The target is the thioredoxin domain-containing protein from Neoptera, and the binder is an antibody Fv with a heavy chain (H:) and a light chain (L:), each numbered sequentially from its first residue.

Target sequence: MLWVIKCIWCNPCRLLTPRLESIISESKGKVVLAKVDIDEQADLALDYDVSSVPVLVAIKNGKVLHRLVGLQDTDKLRKWIEDFTSDESKQKVNV

Starting binder, the first baseline: VH: EVQLVESGGGLVQPGGSLRLSCAASGFTFSDSIMSWVRQAPGKGPEWVANIIPETDEKHYVDSVKGRFTISRDNAKNSLYLQMNSLRAEDTAVYYCARIDRGYFYFDYWGQGTLVTVSS VL: DIQMTQSPSSLSASVGDRVTVTCRASEFIHKALNWYQQKPGKAPKVLIYAASRLQSGVPSRFSGSGSGTDFTLTISSLQPEDFATYYCQQHRDFTYTFGQGTKLEIK

Predicted structure:
């Protein structure tokens, strides 16, 4: 089942995008990246409770299941993505 | 214990140069957003520059762009500010400060080093 | 650049008073606003981040509110150690602008 990662707060997404795209390319189609510019899509900031900082949200079956806040380096992003995608039997999803 | 210690301030004539240094300890320096913030006498703080971990991307306030260069040496846990073409309005106490990676506040500050630009 | 305007520039108050300080941004900054306290001869100390979240170790008498362009710092019951200068600071888009400050003095 496809995971969608939304990177919210687009200026910080500029710094995160190359890191995420590199890691996501290793997922063999399990993960898709979406970038959300909070200045252009303010309604989505309310939907995801985004206040003032870059937020990554991991979405499966239309529901936000994981969040990661702030500026993240590549090792942290890799571990975060690997943790929720590599053991699907342990990741409970409320559908 | 987080410590930031600035050095290299002094009196310089307009058009001159100075290099500020900041020695850091008590945290993982290479993972940190580091910055310089200045405060002119009787004024509020003004952010000058920052440097992003991993990529070393740098940002500057417009008034110093092209004149100042922020840099870091992770092996020495040191932050630098090279200041060229100094002007009277650059006179201030210069702080080395760490920026929180989550919410981008200046969470630790050094004691500052005074830079005076005067003929 | 995003300009930050604080008011009042100074105020006098007594221990036990409730005081408010305001900060206005020239552009919409959502909740990308932090509040600092600075005492003479010291570097600023963060009190509030994300407009309303209290920093660890800061007394609960401090609170922040606001979103967008208008922000408020409130001290519910002043203590002697609270007489200082207070600054707001925006951080939208990796630019960092401080207000000019509000000096809080003992009456």
């Amino acid at each position: 089942m496809l995971w969608v990662i939304k990177c919210i707060w687009c200026n910080p997404c500029r710094l995160l995008t190359p890191r995420l795209e590199s890691i996501i390319s290793e997922s063999k189609g399990k993960v898709v990246l979406a970038k959300v510019d909070i200045d252009e899509q303010a309604d989505l900031a309310l939907d995801y409770d985004v206040s003032s900082v870059p937020v990554l949200v991991a979405i499966k079956n239309g529901k936000v299941l994981h969040r990661l806040v702030g500026l993240q380096d590549t090792d942290k992003l890799r571990k975060w993505i690997e943790d929720f995608t590599s053991d699907e039997s342990k990741q409970k999803v409320n559908v | 214990e987080v410590q930031l210690v600035e050095s290299g301030g002094g009196l310089v004539q307009p058009g001159g140069s100075l290099r500020l240094s900041c020695a850091a300890s008590g945290f993982t320096f290479s993972d940190s957003i580091m910055s310089w913030v200045r405060q002119a006498p009787g004024k509020g703080p003004e952010w000058v520059a920052n440097i992003i971990p991993e990529t070393d991307e740098k940002h500057y306030v417009d008034s110093v762009k092209g004149r100042f260069t922020i840099s870091r040496d992770n092996a020495k846990n040191s932050l630098y500010l090279q200041m060229n073409s100094l002007r009277a309005e650059d006179t201030a106490v210069y702080y080395c400060a760490r920026i929180d990676r989550g919410y981008f506040y200046f969470d630790y500050w050094g004691q500052g080093t005074l830079v005076t630009v005067s003929s | 650049d995003i300009q930050m305007t604080q008011s009042p520039s100074s105020l006098s108050a007594s221990v036990g008073d409730r005081v408010t300080v305001t900060c206005r941004a020239s552009e919409f900054i959502h909740k990308a606003l932090n509040w600092y306290q600075q005492k003479p001869g010291k570097a600023p100390k963060v009190l509030i981040y994300a407009a309303s979240r209290l920093q660890s170790g800061v007394p609960s008498r401090f609170s922040g509110s606001g979103s967008g362009t208008d922000f408020t710092l409130t001290i519910s019951s002043l203590q002697p150690e609270d007489f200082a200068t207070y600054y707001c600071q925006q951080h939208r888009d990796f630019t960092y602008t401080f207000g000019q400050g509000t000096k809080l003095e003992i009456k």

Every structure and every outcome below is computed: a model's view of the interface decides whether a candidate counts as better or worse, and no assay has tested any of them.

H:D31S + H:P53D + H:R101K + L:F94Y is worth a look, because it is predicted to improve binding to the target. In the first heavy-chain loop, CDR-H1, H:Asp31 sits close to target Asp73, which has the same charge; H:Ser31 makes no lasting contact. In CDR-H2, H:Pro53 only grazes target Arg19, while H:Asp53 forms a salt bridge with it and also packs against Leu71. In CDR-H3, position 101 keeps its backbone pairing with Leu71, and the lysine side chain now lies against that leucine. In CDR-L3, L:Phe94 rests on Pro12; L:Tyr94 covers Trp9, Cys10 and Pro12, and its side chain hydrogen-bonds to the backbone of Val53. H:Ile33 and H:Ile52 lose their packing on Leu71. Better charge pairing probably helps, though the four changes can't be separated. All four go into the new baseline.

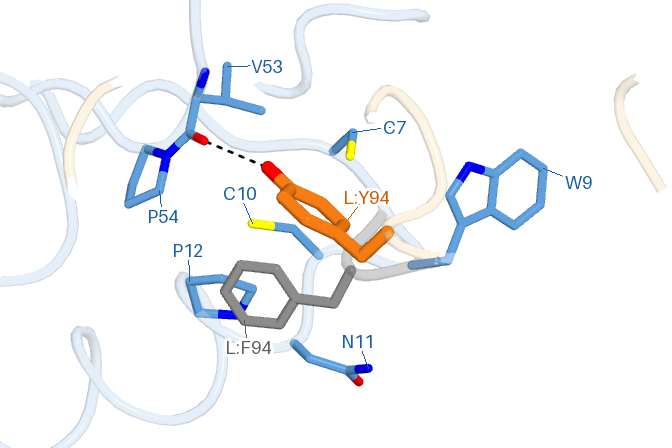
L:F94Y, with the old side chain in gray, the new one in orange and target residues including Trp9, Cys10, Pro12 and Val53 in blue. Throughout, dashed lines are the polar contacts of just the one model drawn; only those that persist from model to model count as bonds in the text.

Variant H:D53T + H:Y103W + L:R53K + L:H91R, scored against the target: a large predicted loss in affinity. In the baseline, H:Asp53 pairs with target Arg19 and packs on Leu71, H:Tyr103 in CDR-H3 lies against Ser52 and Val69, and L:Arg53 in CDR-L2 hydrogen-bonds to Ser51. L:His91 in CDR-L3 touches Ser52 only lightly. The model can't place the new side chains reliably, so their contacts are unknown. One likely contributor is that threonine has no charge to offer Arg19. The baseline is unchanged.

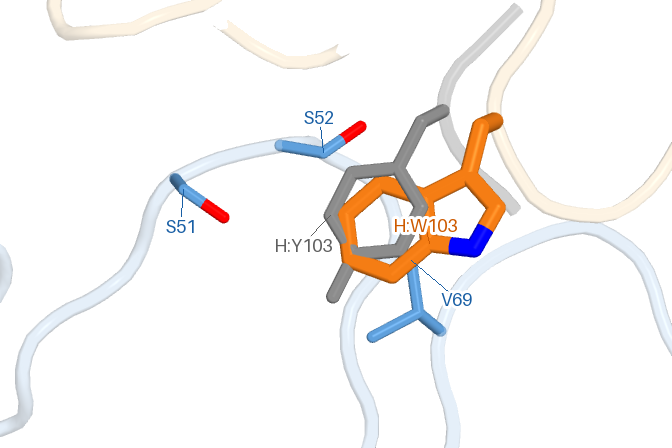
H:Y103W, shown with target residues Ser51, Ser52 and Val69.

Per the model, H:K101E + H:F104M probably lowers affinity for the target, and by a wide margin. Both positions are in CDR-H3. H:Lys101 pairs backbone to backbone with target Leu71 and lays its side chain on the same residue, while H:Phe104 packs against Pro12 and Pro54. No dependable placement emerges for the glutamate or the methionine. Methionine is greasy enough for this surface but lacks the flat aromatic ring that suits prolines, which may be part of the problem. The effect of the glutamate can't be told apart from it, and the baseline stays.

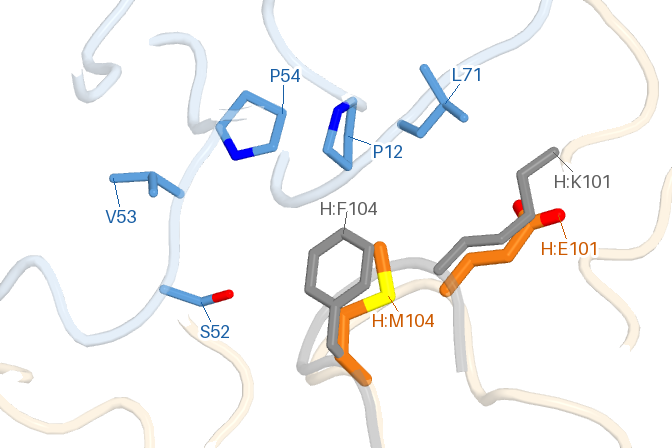
H:K101E + H:F104M, laid onto the earlier design's pose, with target residues Pro12, Ser52, Val53, Pro54 and Leu71.

H:T55N + H:K101I + H:F104V + L:Y94R is worth a look, because it is predicted to impair binding to the target severely. H:Thr55, in CDR-H2, has only light contact with target Leu15 and Arg19. The other three positions do more: H:Lys101 on Leu71, H:Phe104 on Pro12 and Pro54, and L:Tyr94 across Trp9, Cys10 and Pro12 with its hydrogen bond to the Val53 backbone. None of the replacements settles into a trustworthy position. Valine is much smaller than phenylalanine and would probably cover less of the two prolines, but with four changes at once the blame can't be assigned. The baseline holds.

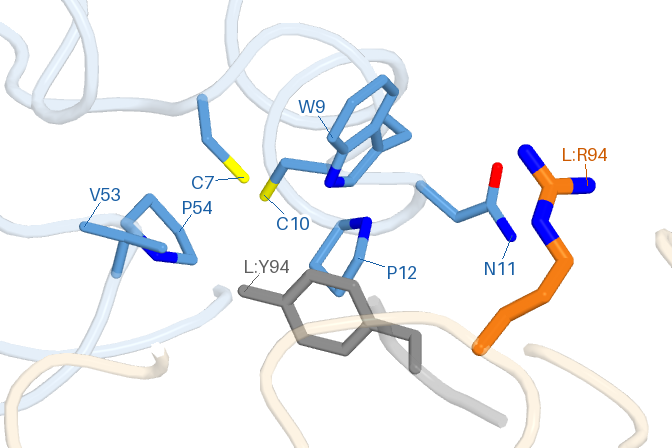
L:Y94R, laid onto the earlier design's pose, with target residues including Trp9, Cys10, Pro12 and Val53.

Variant H:T55S + L:K31Q, scored against the target: a predicted gain in affinity. H:Ser55 now packs on target Leu15, where threonine made only glancing contact. L:Gln31, in CDR-L1, stays against Ser51 just as the lysine did. Away from the changed positions, H:Lys101 picks up a salt bridge with Asp73, while H:Asp53 comes near that same aspartate, a like-charge approach that should cost something. The new salt bridge is a plausible source of the gain, though neither change is tested alone. Both are carried forward.

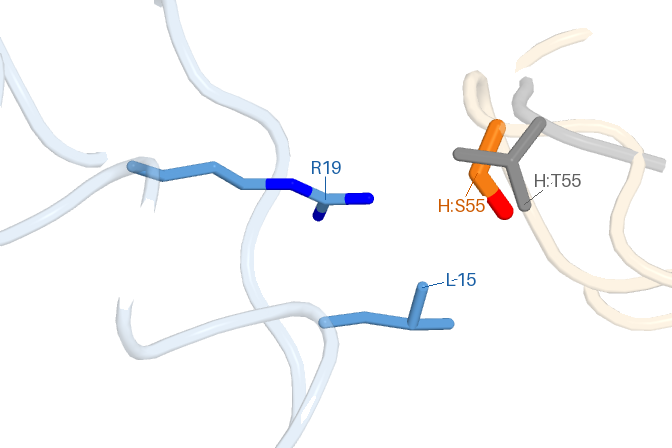
H:T55S, shown with target residues Leu15 and Arg19.

Per the model, H:F104L + L:R92N probably lowers affinity for the target by a large amount. H:Phe104 is the aromatic side chain against target Pro12 and Pro54. L:Arg92, in CDR-L3, packs on Trp9 and forms a salt bridge with Asp39. The model is unsure where either new side chain goes. Asparagine is neutral, so it can't replace the salt bridge, which likely matters here; how much the leucine adds is not resolved. The baseline remains as it was.

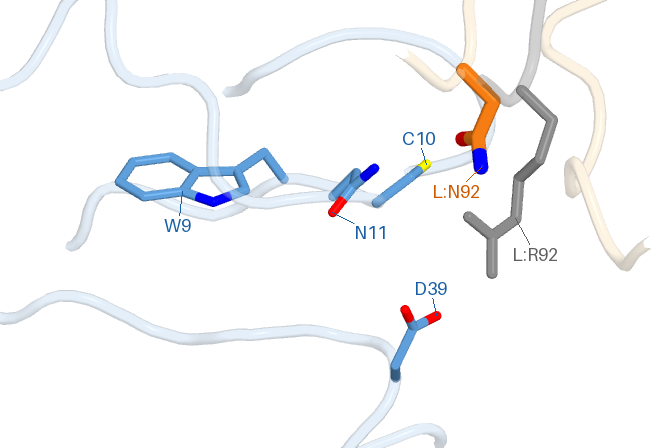
L:R92N, shown with target residues Trp9, Cys10, Asn11 and Asp39.

H:E57Y + L:Y94K is worth a look, because it is predicted to impair binding to the target. H:Glu57, in CDR-H2, has a salt bridge with target Arg14; H:Tyr57 packs on Arg14 and Leu15 instead. L:Lys94 keeps only faint contact with Trp9 and Asn11, giving up the broad tyrosine surface and the bond to the Val53 backbone. There are gains nearby, with H:Ile52 packing on Pro12 and H:His59 hydrogen-bonding to Asn11, but H:Asp53 leaves Leu71 and H:Glu54 stops packing on Arg19. Losing the aromatic ring at L:94 probably outweighs the gains. Neither change is kept.

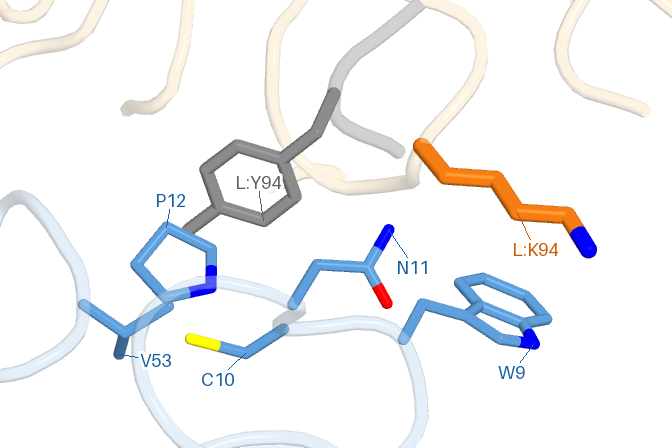
L:Y94K, shown with target residues Trp9, Cys10, Asn11, Pro12 and Val53.

Variant H:S55P + H:G102L, scored against the target: a large predicted loss in affinity. H:Ser55 packs on target Leu15, and H:Gly102, in CDR-H3, uses its own backbone to hydrogen-bond to Ser52. Neither replacement has a pose worth reading in detail. Leucine puts a bulky side chain where glycine has none, which could crowd this close backbone contact, but the proline may be equally at fault. The baseline is retained.

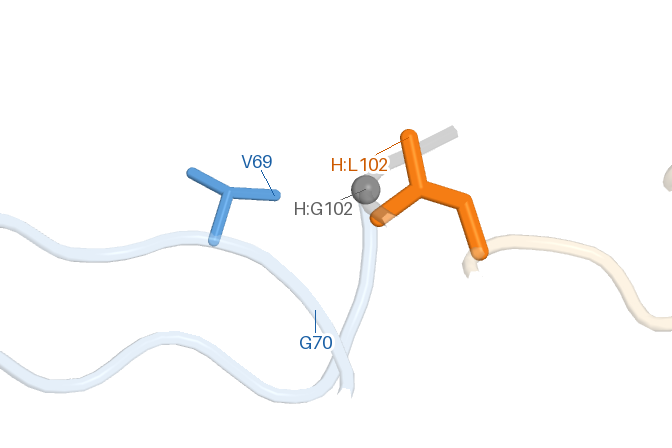
H:G102L, shown with target residues Val69 and Gly70.

Per the model, H:F104M + L:Y94F probably lowers affinity for the target, again strongly. This time the new contacts are visible. H:Met104 leaves target Pro12 and Pro54 and just reaches Leu71. L:Phe94 packs on Asn11, Pro12 and Leu15, but no longer on Trp9 or Cys10, and the hydrogen bond to the Val53 backbone is gone, as expected for a side chain without a hydroxyl. The disturbance spreads: H:Ser55 loses Leu15, H:His59 loses Asn11 and the H:Gly102 backbone loses Ser52, with only H:Glu54 packing on Asp73 in return. The baseline stands.

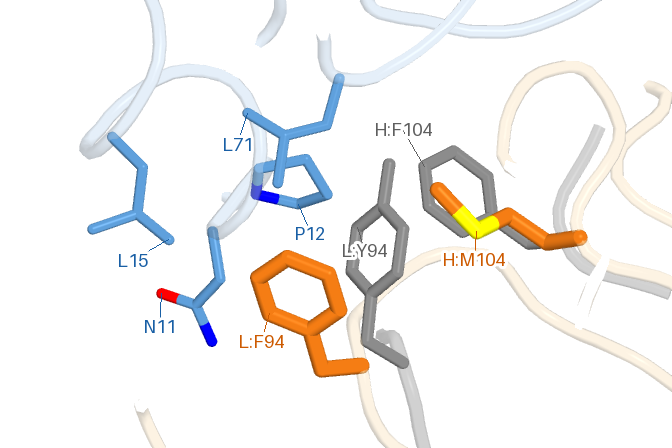
H:F104M + L:Y94F, with the old binder laid onto the new pose and target residues Asn11, Pro12, Leu15 and Leu71.

H:E54D + H:E57V is worth a look, because it is predicted to impair binding to the target by a wide margin. Both are in CDR-H2. H:Glu54 is busy: it packs on target Arg19, forms a salt bridge with it, and hydrogen-bonds to both the side chain and backbone of Thr74, despite lying close to Asp73. H:Glu57 has its salt bridge with Arg14. The model gives no firm position for either new residue. Aspartate keeps the charge but is shorter, and valine has no charge at all, so weaker pairing with the two arginines is the likely theme. The baseline does not change.

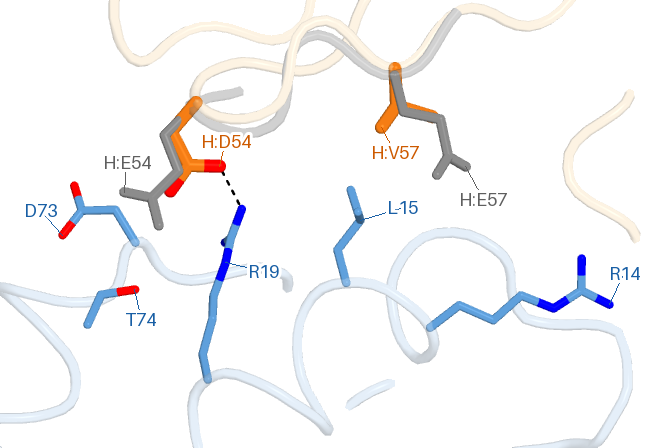
H:E54D + H:E57V, shown with target residues Arg14, Leu15, Arg19, Asp73 and Thr74.

Variant H:D53R + H:S55A + L:R53A + L:Y94N, scored against the target: a large predicted loss in affinity. H:Asp53 pairs with target Arg19, H:Ser55 packs on Leu15, L:Arg53 has a salt bridge with Asp49 and a hydrogen bond to Ser51, and L:Tyr94 covers Trp9, Cys10 and Pro12. The changed residues all lack a clear placement. Arginine at H:53 would bring positive charge toward Arg19, an obvious suspect, but the other three changes are also in play. None is adopted.

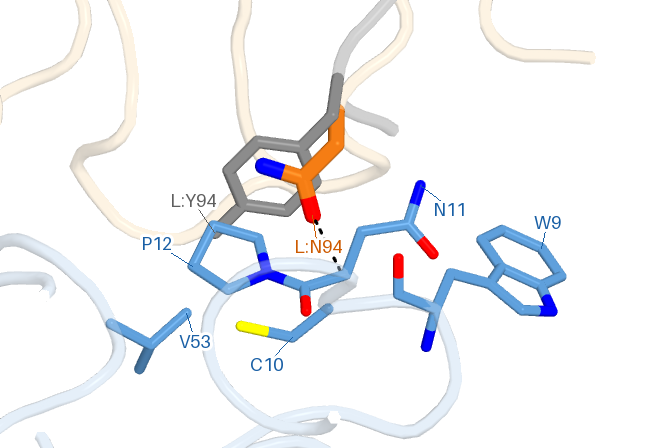
L:Y94N, shown with target residues Trp9, Cys10, Asn11, Pro12 and Val53.

Per the model, L:A32V + L:H91Y probably lowers affinity for the target. L:Ala32, in CDR-L1, only brushes target Ser51, and L:Val32 has no lasting contact. L:Tyr91 gains packing on Pro12. L:Asp93 also reaches Asn11, packing on it and hydrogen-bonding to its backbone, and L:Tyr94 trades Cys10 for Asn11. Against that, L:Arg92 loses its salt bridge with Asp39 and H:His59 loses Asn11. The lost salt bridge may explain the drop, but the contacts alone don't settle it. The baseline is kept.

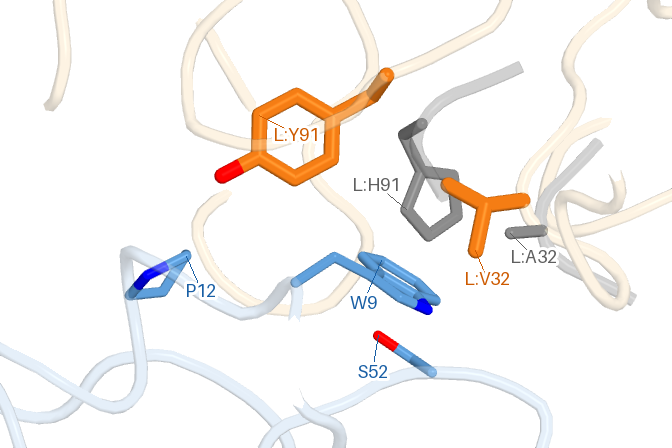
L:A32V + L:H91Y, shown with target residues Trp9, Pro12 and Ser52.

H:F104D + L:R53A is worth a look, because it is predicted to impair binding to the target severely. H:Phe104 packs on target Pro12 and Pro54, and L:Arg53 holds Asp49 and Ser51. Neither new side chain is placed with any certainty. A charged aspartate is poorly suited to a greasy proline surface, and alanine can't replace the arginine's polar contacts; either could contribute. The baseline carries on.

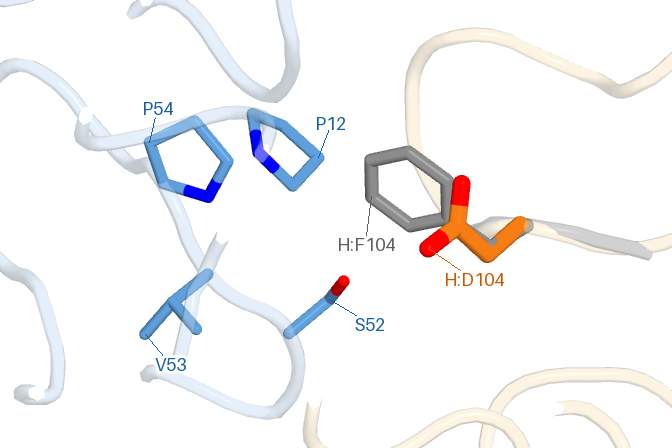
H:F104D, laid onto the earlier design's pose, with target residues Pro12, Ser52, Val53 and Pro54.

Variant H:F29L + L:H30R, scored against the target: a predicted gain in affinity. H:Phe29, in CDR-H1, has no steady target contact, and neither does H:Leu29. In CDR-L1, L:His30 packs on target Ile38 and hydrogen-bonds to Asp39; L:Arg30 keeps the packing and turns the polar contact into a salt bridge. H:Glu54 also packs on Asp73 and Thr74. In exchange, L:Arg92 gives up its own salt bridge with Asp39, and H:His59 its packing on Asn11. Arginine's positive charge suits Asp39, a likely reason for the gain, although the leucine isn't tested separately. Both changes enter the baseline.

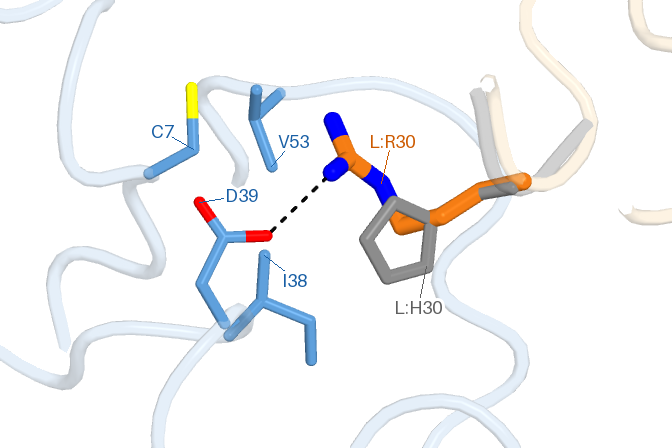
L:H30R, shown with target residues Cys7, Ile38, Asp39 and Val53.

Per the model, L:R30I + L:R53K probably lowers affinity for the target. L:Ile30 still packs on target Ile38 but can't pair with Asp39. L:Lys53 retains only light contact with Ser51, losing the salt bridge with Asp49. L:Arg92 recovers its salt bridge with Asp39 and H:His59 packs on Asn11 again, while H:Glu54 leaves Thr74. The weaker pairing with target acids is probably what costs most. The baseline is unaltered.

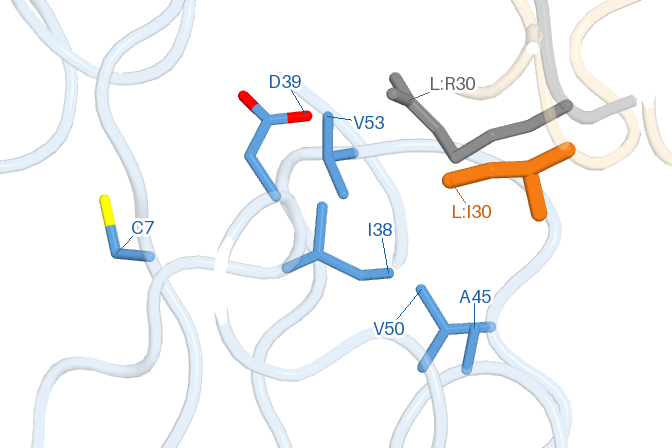
L:R30I, shown with target residues including Ile38, Asp39, Val50 and Val53.

H:I33V + H:Y103D + L:R53Q + L:Y94M is worth a look, because it is predicted to impair binding to the target by a large amount. H:Val33 brushes target Leu71 much as isoleucine did. H:Asp103 hydrogen-bonds to Ser52 but no longer packs on Val69. L:Gln53 loses both Asp49 and Ser51, and L:Met94 packs on Pro12 and Leu15 without the Cys10 contact or the bond to the Val53 backbone. The H:Gly102 backbone bond, H:Phe104 packing on Pro54 and L:Gln31 packing on Ser51 also disappear. Trading aromatic rings for a charge and a flexible chain probably hurts, though the shares are unclear. The baseline stays.

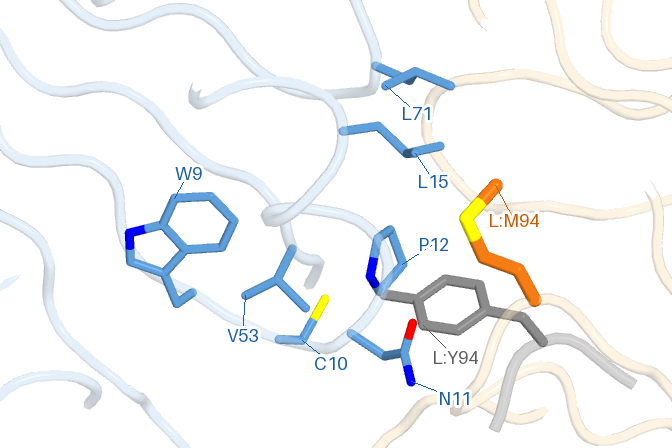
L:Y94M, shown with target residues including Cys10, Pro12, Leu15 and Val53.

The overall best is therefore the candidate that brought in H:F29L + L:H30R, on top of H:D31S, H:P53D, H:T55S, H:R101K, L:K31Q and L:F94Y. It is predicted to bind far better than the starting binder, with moderate confidence in the modelled interface.

Final binder: VH: EVQLVESGGGLVQPGGSLRLSCAASGFTLSSSIMSWVRQAPGKGPEWVANIIDESDEKHYVDSVKGRFTISRDNAKNSLYLQMNSLRAEDTAVYYCARIDKGYFYFDYWGQGTLVTVSS VL: DIQMTQSPSSLSASVGDRVTVTCRASEFIRQALNWYQQKPGKAPKVLIYAASRLQSGVPSRFSGSGSGTDFTLTISSLQPEDFATYYCQQHRDYTYTFGQGTKLEIK

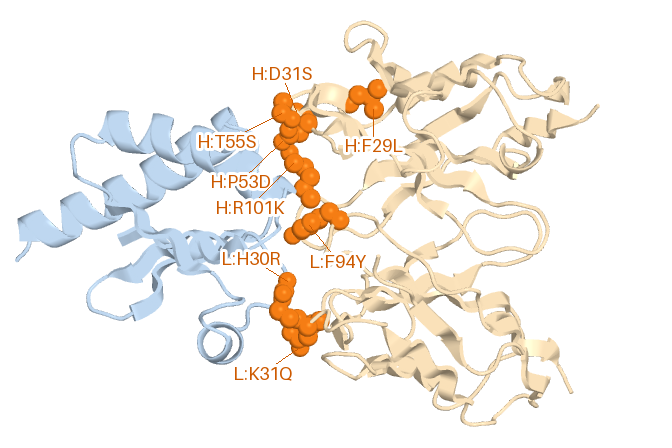
The whole final complex, with the target in pale blue, the binder in pale orange and the side chains that differ from the start as orange spheres.

What this target wants, as far as the predictions go, is a binder that matches its charges around a greasy center. For target Arg14 and Arg19, they favor acids in CDR-H2: H:Glu57 for the first, H:Asp53 and H:Glu54 for the second. These acids also lie near target Asp73, so H:Lys101 is a useful counterweight, and H:Ser31 avoids adding another negative charge there. On the light chain, arginines at L:30, L:53 and L:92 suit target Asp39 and Asp49; lysine at L:53 appears only in candidates that lose.

The center calls for aromatic side chains. H:Phe104 covers Pro12 and Pro54, and every set that replaces it, with methionine, leucine, valine or aspartate, is predicted to be far worse. L:Tyr94 combines packing around Cys10 and Pro12 with a hydrogen bond to the Val53 backbone, and no replacement appears in a better candidate. H:Tyr103 belongs to the same group, on Ser52 and Val69. Small residues fit at H:55, where serine packs on Leu15, and at H:102, where glycine's backbone meets Ser52.

The things to avoid are uncharged or like-charged swaps at the salt-bridge positions, and charged or non-aromatic swaps at the aromatic ones. All of this keeps one doubt: every candidate combines changes, so these are consistent patterns, not isolated effects of single residues.